A lysine on a loop beside a phenylalanine and a glycine is the landmark of this site, offering a positive charge at its tip and a hydrocarbon stem behind it. It belongs to a bacterial DUF1653 domain-containing protein, the target of our antibody Fv. Every structure and binding outcome here is computed, and none is measured.

Target: MLKAGTYQHFKGNLYQVLHLARHSETEEYLVVYHPQANPTDIWVRPLSMFDETITREGKTFKRFTFIE

Starting design: VH: QVKLQQSGAEFVKAGASVKLSCKTSGYTFTDLAIHWVKQSPGQGLEWIGEIDPETGEINYNQKFKGKATLTVDKSSSTAYMHLNSLTSEDSAVYYCTSFPNQIWSWGQGTTVTVSS VL: DIELTQSPLSLPVSLGDQASISCTSSQSLSPKILLYLLHWYLQKPGQSPKLLIYTGSKRLSGVPDRFSGSGSGTDFTLKISRVEAADLGIYFCSQLLNGTLTFGGGTKLEIK

The predicted pose of the binder on its target:
Amino acid sequence: MLKAGTYQHFKGNLYQVLHLARHSETEEYLVVYHPQANPTDIWVRPLSMFDETITREGKTFKRFTFIE
Amino acid sequence: QVKLQQSGAEFVKAGASVKLSCKTSGYTFTDLAIHWVKQSPGQGLEWIGEIDPETGEINYNQKFKGKATLTVDKSSSTAYMHLNSLTSEDSAVYYCTSFPNQIWSWGQGTTVTVSS
Amino acid sequence: DIELTQSPLSLPVSLGDQASISCTSSQSLSPKILLYLLHWYLQKPGQSPKLLIYTGSKRLSGVPDRFSGSGSGTDFTLKISRVEAADLGIYFCSQLLNGTLTFGGGTKLEIK
Repeated sequence: MLKAGTYQHFKGNLYQVLHLARHSETEEYLVVYHPQANPTDIWVRPLSMFDETITREGKTFKRFTFIE
Repeated sequence: QVKLQQSGAEFVKAGASVKLSCKTSGYTFTDLAIHWVKQSPGQGLEWIGEIDPETGEINYNQKFKGKATLTVDKSSSTAYMHLNSLTSEDSAVYYCTSFPNQIWSWGQGTTVTVSS
Repeated sequence: DIELTQSPLSLPVSLGDQASISCTSSQSLSPKILLYLLHWYLQKPGQSPKLLIYTGSKRLSGVPDRFSGSGSGTDFTLKISRVEAADLGIYFCSQLLNGTLTFGGGTKLEIK
């Protein structure tokens, strides 16, 4: 289960995850979040794209890393 | 292995311009912002600005707006900083830096010496 | 604007001493987030800054375990348990927040 809270994108910017929502038509899970610096700028992203693992030079890391 | 390789020392007259380069390797160039930092003799580190190589978006320290212009060349994985209208106060070591995998790597620095 | 205030500006020590260097952030984010964003560097004369501690407490590969980073509130500390000659130089703290990279004013670790 994805935790609500503060995440860092691998490019360095901070985001606040508010909710995990389910699309009423497709039943796909969507992450509801905003940039830490701009709380009114609400975005959604499919959970699989938010929780994506990135591989660079044989090492793996998360696109978004939970902080707290 | 991540590397940021900067161009060589510049010895220039006041009023001239210089263009400094920062060639990166060992990570995907467009993943991370390139930051530029100034260090004057006997002084601390001053952030000049950052450029996102993917979008071209720039965030300048207000102090350096009009002095510095940041650009990138994706095809060569190289970031550039242009400094215009040089004065003795621009004499400093200039660094580029970026943070692949949360680990900050720095170029070796480029010394700019401005003579009257 | 983000400010990082370092203290002391100069820290004279004898080899083998413990050393403690402080950095205070002006930001009001939670202490855990502020610590995660905090990095420590050592700069020796004629060299670029070298990363020692990233994300507040993780040592870069090759950094001895006598270096440790921690935080309490908006105050962050770099500790060196037994100072060696190789540790002398100027220490900087740094944070990246909202695209802005901020540095502390530096702490010179030097021999008494």

Numbering runs sequentially along each chain rather than following an antibody scheme. Binder residues are marked VH or VL, and unmarked residues are the target's. At the start, VH faces Phe10, Lys11, Gly12, Arg56, Glu57 and Phe61, while VL meets Thr6, Leu14, Gln36, Ile67 and Glu68.

## VL Thr100Val

Problem: VL Thr100, in CDR-L3, has no stable contact with the target. Does Thr100Val reduce affinity?

Solution: No, predicted affinity increases, and the mutation is kept. Valine makes no lasting contact either, though VH Tyr27 now leans on Arg56 and VH Thr30 gains a backbone hydrogen bond to Lys11. Any benefit is probably indirect.

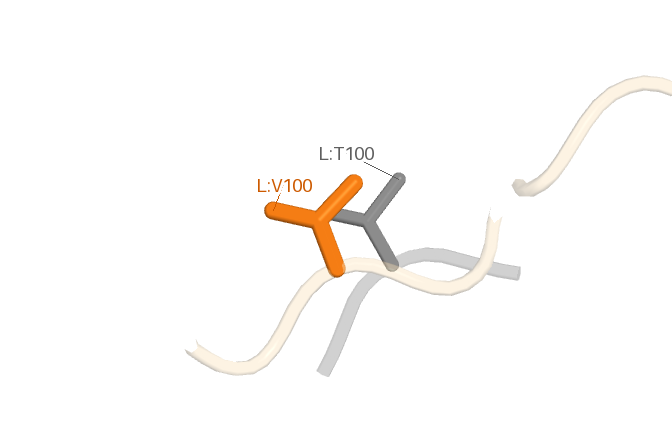
VL Thr100Val, with no target residue near enough to draw; close-ups show the old side chain in gray, the new in orange and target residues in blue. The close-ups each come from a single predicted structure, whose polar contacts are dashed; the text goes by what most predictions agree on, which may be fewer bonds.

## VH Asp31Glu

Problem: VH Asp31, in CDR-H1, rests against Phe10 and forms a salt bridge with Arg56. If the best design so far acquires Asp31Glu, which way does binding move?

Solution: Probably nowhere; predicted binding stays flat, and aspartate remains. Glutamate keeps both interactions, suggesting room for a longer acid. VL Lys32 also gains a hydrogen bond to the Ile67 backbone.

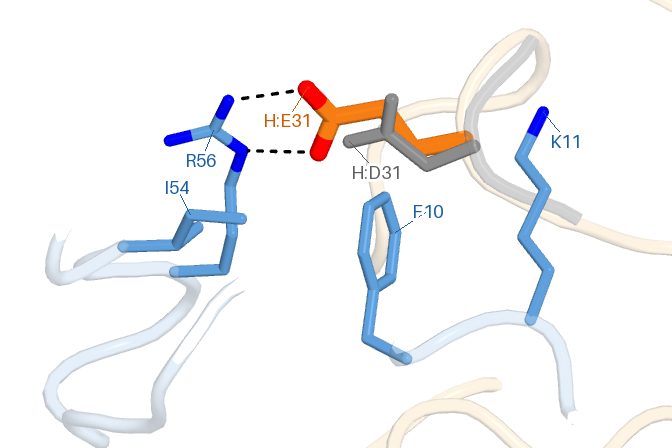
VH Asp31Glu with Phe10, Lys11, Ile54 and Arg56.

## VH Ala33Val

Problem: VH Ala33, in CDR-H1, only grazes Lys11. You need a binder at least as good as the best design so far. Does Ala33Val clear that bar?

Solution: Yes, it is predicted to surpass it, and is carried forward. Valine packs against Lys11, probably reaching the hydrocarbon stem better than alanine can. The gain comes despite VH Tyr27 leaving Arg56.

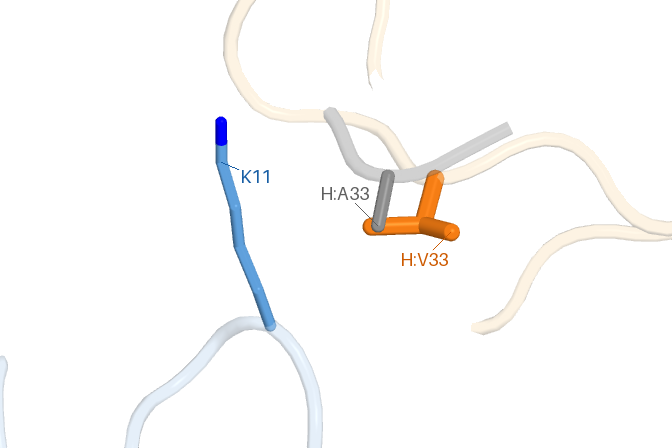
VH Ala33Val with Lys11.

## VL Ile33Pro

Problem: VL Ile33, in CDR-L1, lies against Thr6 and Glu68. Would you expect Ile33Pro to help the binder engage the target?

Solution: No, it is predicted to hinder engagement severely, so isoleucine stays. The modelled complex is too uncertain to read contacts from. Proline restricts the backbone and lacks an amide hydrogen, so it may distort the loop.

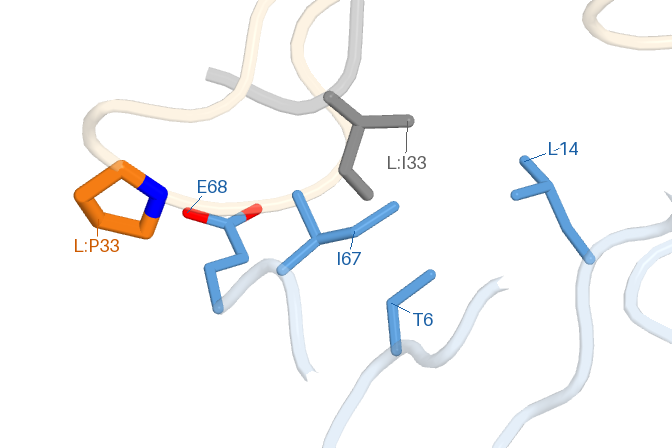
VL Ile33Pro, laid onto the earlier design's pose, with Thr6, Leu14, Ile67 and Glu68.

## VH Asp31Gln

Problem: VH Asp31 touches Phe10 and pairs with Arg56. What verdict would you give Asp31Gln?

Solution: Unfavourable; computed binding goes down, and the mutation is dropped. Glutamine still touches Phe10 but loses Arg56. Since the similarly sized glutamate is tolerated, the missing negative charge is the likely cause.

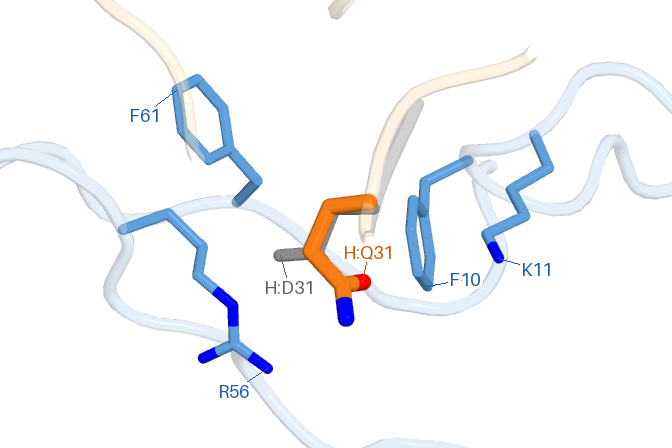
VH Asp31Gln with Phe10, Lys11, Arg56 and Phe61.

## VH Asn101Ile

Problem: VH Asn101, in CDR-H3, sits against Phe61. Does Asn101Ile reduce affinity?

Solution: Yes, predicted affinity decreases, so asparagine stays. Isoleucine finds no lasting partner, VH Phe99 leaves Lys11 and Gly12, and VH Gln102 loses its hydrogen bond to Gln8. New packing by VH Tyr27, VH Pro100 and VH Ile103 apparently cannot make up for a displaced loop.

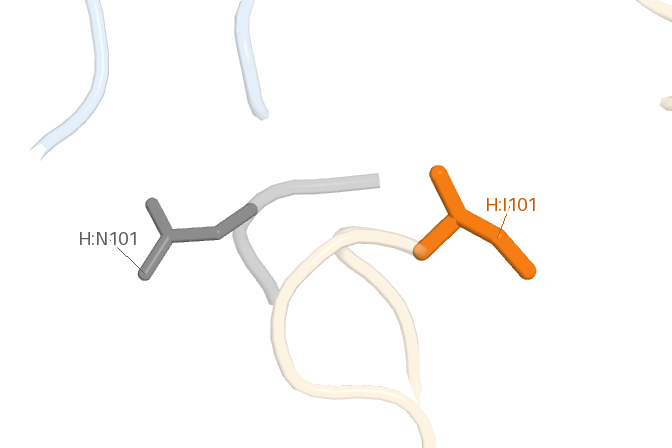
VH Asn101Ile, with the old binder laid onto the new pose and no target residue near enough to draw.

## VH Pro100Leu

Problem: VH Pro100, in CDR-H3, makes no consistent contact with the target. If the best design so far acquires Pro100Leu, which way does binding move?

Solution: Sharply upward, according to the prediction, and leucine is adopted. It packs against Phe10, Phe61 and Lys59, whose rings and stem plausibly form a hydrophobic patch that proline cannot reach. VH Tyr27 also settles against Arg56, Glu57 and Lys59. In exchange, VH Gln102 gives up its bond to Gln8, and VL Leu97 leaves Leu14.

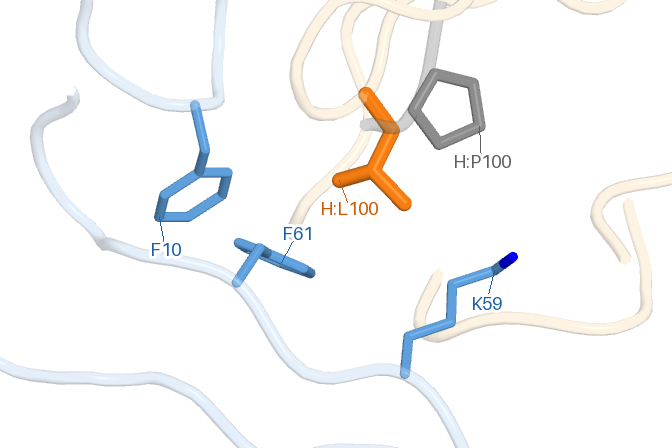
VH Pro100Leu with Phe10, Lys59 and Phe61.

## VH Gln102Asn

Problem: VH Gln102, in CDR-H3, now just brushes Gln8 and Thr65. Is Gln102Asn at least as good as the best design so far?

Solution: Yes, it is predicted to match it, and a tie leaves the design unchanged. Asparagine hydrogen-bonds to Gln8, but VL Tyr36 loses its own bond there. VH Phe99 also leaves Phe10, and VL Leu96 leaves Gly12, so gains and losses may cancel.

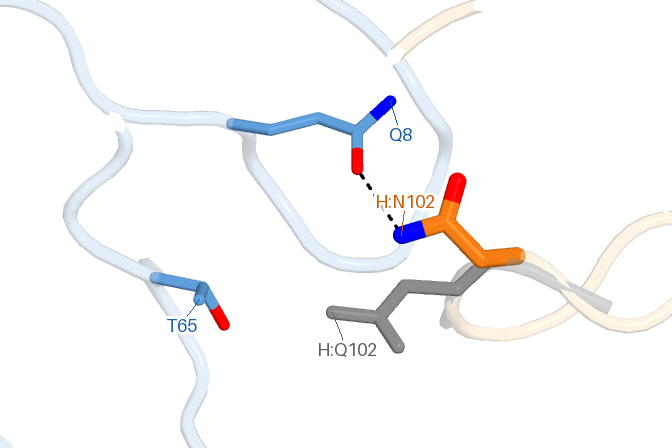
VH Gln102Asn with Gln8 and Thr65.

## VH Thr30Tyr

Problem: VH Thr30, in CDR-H1, hydrogen-bonds to Lys11 through its backbone. Would you expect Thr30Tyr to help engagement?

Solution: No, modelled engagement seems unaffected, and threonine stays. Tyrosine keeps the backbone bond, and its ring adds no contact.

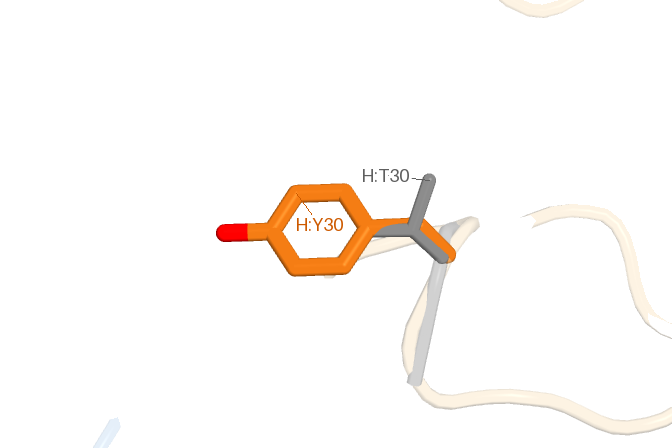
VH Thr30Tyr, with no target residue in drawing range.

## VH Thr55Asn

Problem: VH Thr55, in CDR-H2, has no regular partner on the target. What verdict would you give Thr55Asn?

Solution: Neutral; predicted binding is flat, and the mutation is set aside. Asparagine finds no partner either, as expected of a polar swap outside the contact surface.

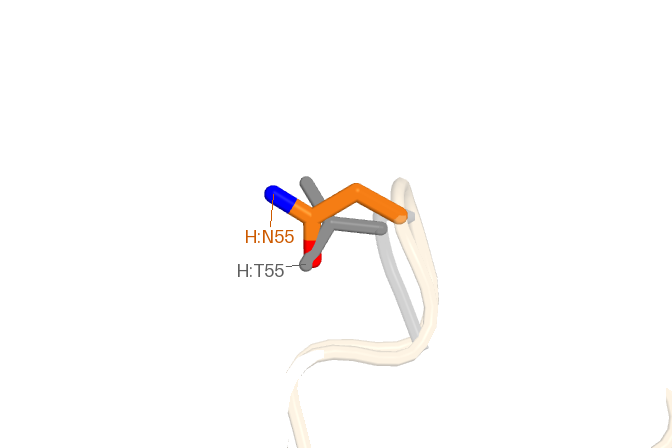
VH Thr55Asn, with no target residue close enough to show.

## VL Leu60Phe

Problem: VL Leu60, in CDR-L2, has no stable contact with the target. Does Leu60Phe reduce affinity?

Solution: No, computed affinity seems steady, and leucine remains. The larger ring appears to have nothing on the target within reach.

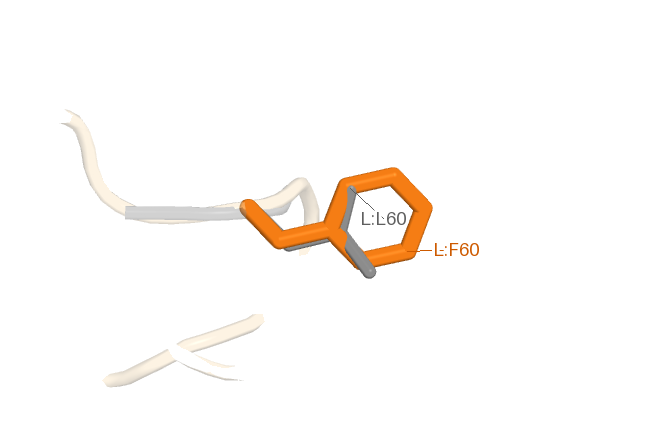
VL Leu60Phe, with no target residue near enough to draw.

## VH Val33Trp

Problem: VH Val33 packs against Lys11. If the best design so far acquires Val33Trp, which way does binding move?

Solution: Downward, the prediction says, so valine stays. Tryptophan still touches Lys11, and VH Phe99 gains Gln8, but VH Asp52 stops packing on Lys11 and VH Tyr27 on Glu57. The bulky indole probably crowds its neighbours around the lysine.

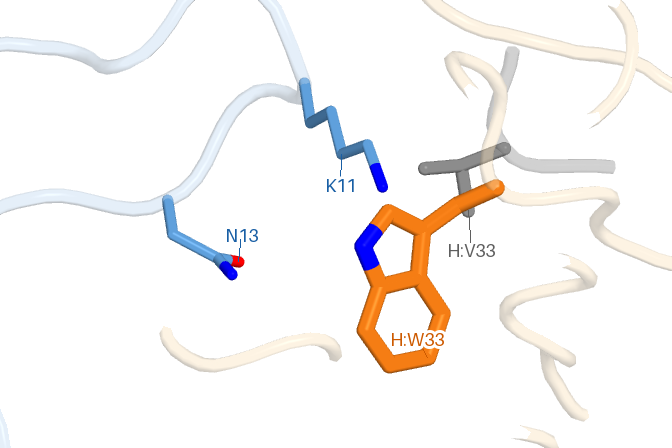
VH Val33Trp with Lys11 and Asn13.

## VH Phe99Tyr

Problem: VH Phe99, in CDR-H3, covers Phe10, Lys11 and Gly12. Does Phe99Tyr at least equal the best design so far?

Solution: Yes, it is predicted to match it, so phenylalanine is retained. Tyrosine keeps Lys11 and Gly12 and hydrogen-bonds to Gln8, but gives up Phe10. That looks like an even trade.

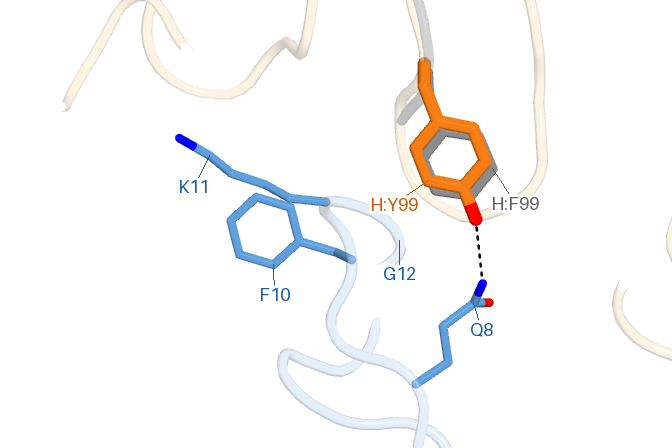
VH Phe99Tyr with Gln8, Phe10, Lys11 and Gly12.

## VL Gly99Tyr

Problem: VL Gly99, in CDR-L3, only skims Asn13. Would you expect Gly99Tyr to help engagement?

Solution: No, predicted engagement is unchanged, and glycine stays. Tyrosine does pack against Asn13, but covering a small polar side chain may earn little.

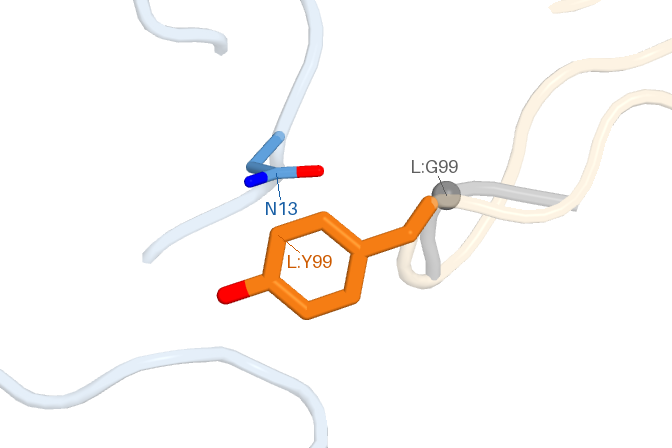
VL Gly99Tyr with Asn13.

## VH Val33Gln

Problem: VH Val33 lies alongside Lys11. What verdict would you give Val33Gln?

Solution: Neutral; modelled binding is flat, and valine remains. Glutamine also packs on Lys11, and VL Gly99 gains a backbone hydrogen bond to Asn13. With alanine apparently too small and tryptophan too large, size seems to matter more here than polarity.

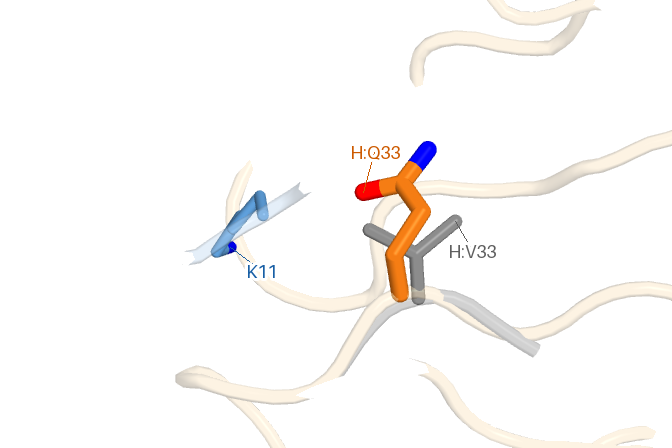
VH Val33Gln with Lys11.

## VL Ile33Val

Problem: VL Ile33 touches Thr6 and Glu68. Does Ile33Val reduce affinity?

Solution: No, predicted affinity holds steady, and isoleucine is retained. Valine keeps both contacts. Isoleucine's extra carbon therefore looks dispensable, which fits the idea that proline's trouble lies in the backbone.

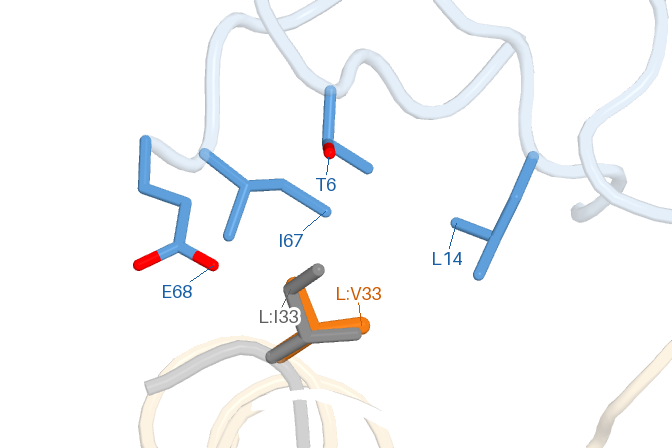
VL Ile33Val with Thr6, Leu14, Ile67 and Glu68.

## VL Leu96Ile

Problem: VL Leu96, in CDR-L3, rests on Gly12. If the best design so far acquires Leu96Ile, which way does binding move?

Solution: Steeply downward in the prediction, so leucine stays. Isoleucine loses steady contact with the target. VH Thr28 also loses a hydrogen bond to Glu57 and VH Phe99 leaves Phe10, although VH Asp31 gains packing on Arg56. Glycine exposes the target's backbone, and a side chain that branches nearer its own backbone may fit that surface poorly.

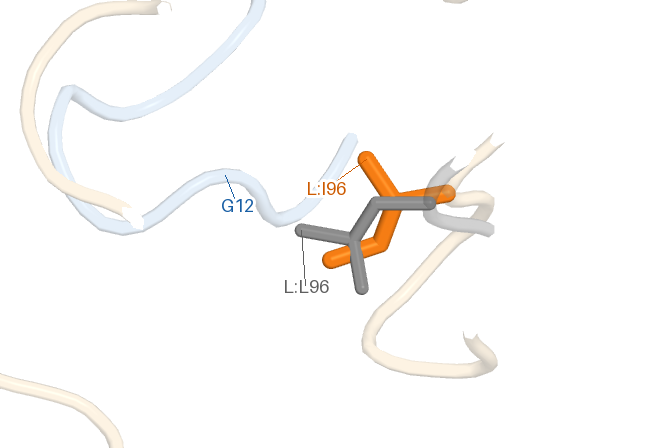
VL Leu96Ile with Gly12.

## VH Thr30Ile

Problem: VH Thr30 holds Lys11 by a backbone hydrogen bond. Is Thr30Ile at least as good as the best design so far?

Solution: Yes, it is predicted to match it, and threonine stays. The bond persists, as it does with tyrosine, suggesting that the side chain matters little.

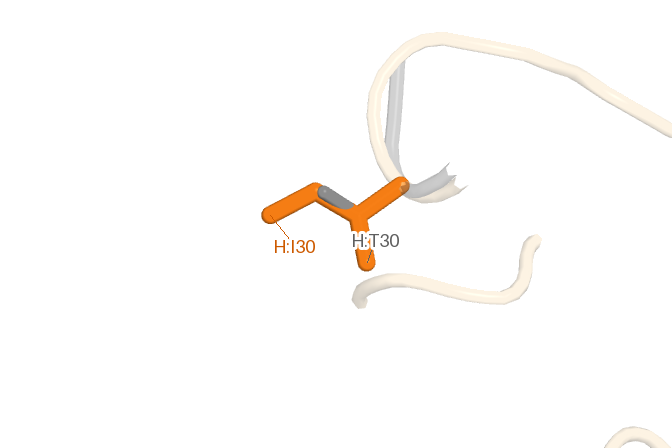
VH Thr30Ile, with no target residue close enough to show.

## What this target wants

The best design overall carries VL Thr100Val, VH Ala33Val and VH Pro100Leu. Its predicted binding is far better than the starting design's, and its interface is modelled with confidence.

Final design: VH: QVKLQQSGAEFVKAGASVKLSCKTSGYTFTDLVIHWVKQSPGQGLEWIGEIDPETGEINYNQKFKGKATLTVDKSSSTAYMHLNSLTSEDSAVYYCTSFLNQIWSWGQGTTVTVSS VL: DIELTQSPLSLPVSLGDQASISCTSSQSLSPKILLYLLHWYLQKPGQSPKLLIYTGSKRLSGVPDRFSGSGSGTDFTLKISRVEAADLGIYFCSQLLNGVLTFGGGTKLEIK

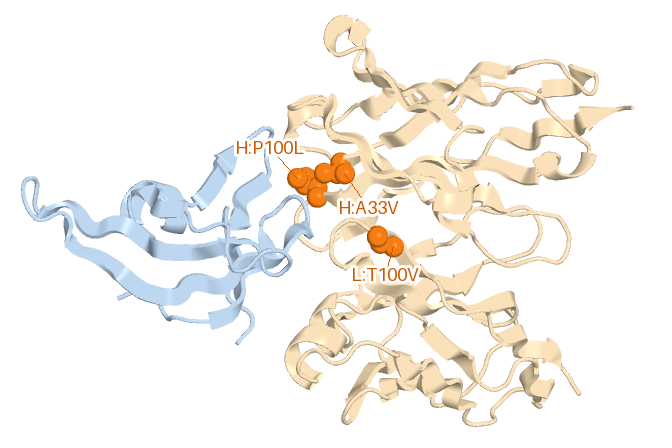
The whole final complex, with the target in pale blue, the binder in pale orange and side chains that differ from the start as orange spheres.

The predictions favour a close fit around the loop from Phe10 to Gly12. Lys11 takes salt bridges from VH Asp52 and VH Glu54, a backbone bond from VH Thr30, and a medium-sized neighbour, valine or glutamine, at VH 33. An aromatic ring at VH 99 and leucine at VL 96 cover Gly12.

Next door, they favour hydrophobic leucine at VH 100 against Phe10, Lys59 and Phe61, and asparagine at VH 101, which touches Phe61 and bonds backbone to backbone with Phe10. Arg56 wants an acid at VH 31. Toward Thr6 and Glu68, isoleucine or valine serves at VL 33. VH Tyr27 and VH Thr28 hold Glu57, and VL Tyr36 meets Gln8, though these positions are untested.

The predictions argue against proline at VL 33, isoleucine at VL 96 or VH 101, tryptophan at VH 33, and removing the charge at VH 31. They offer little reward for the side chains tried at VH 30, VH 55 and VL 60, or for new contacts with Gln8 and Asn13.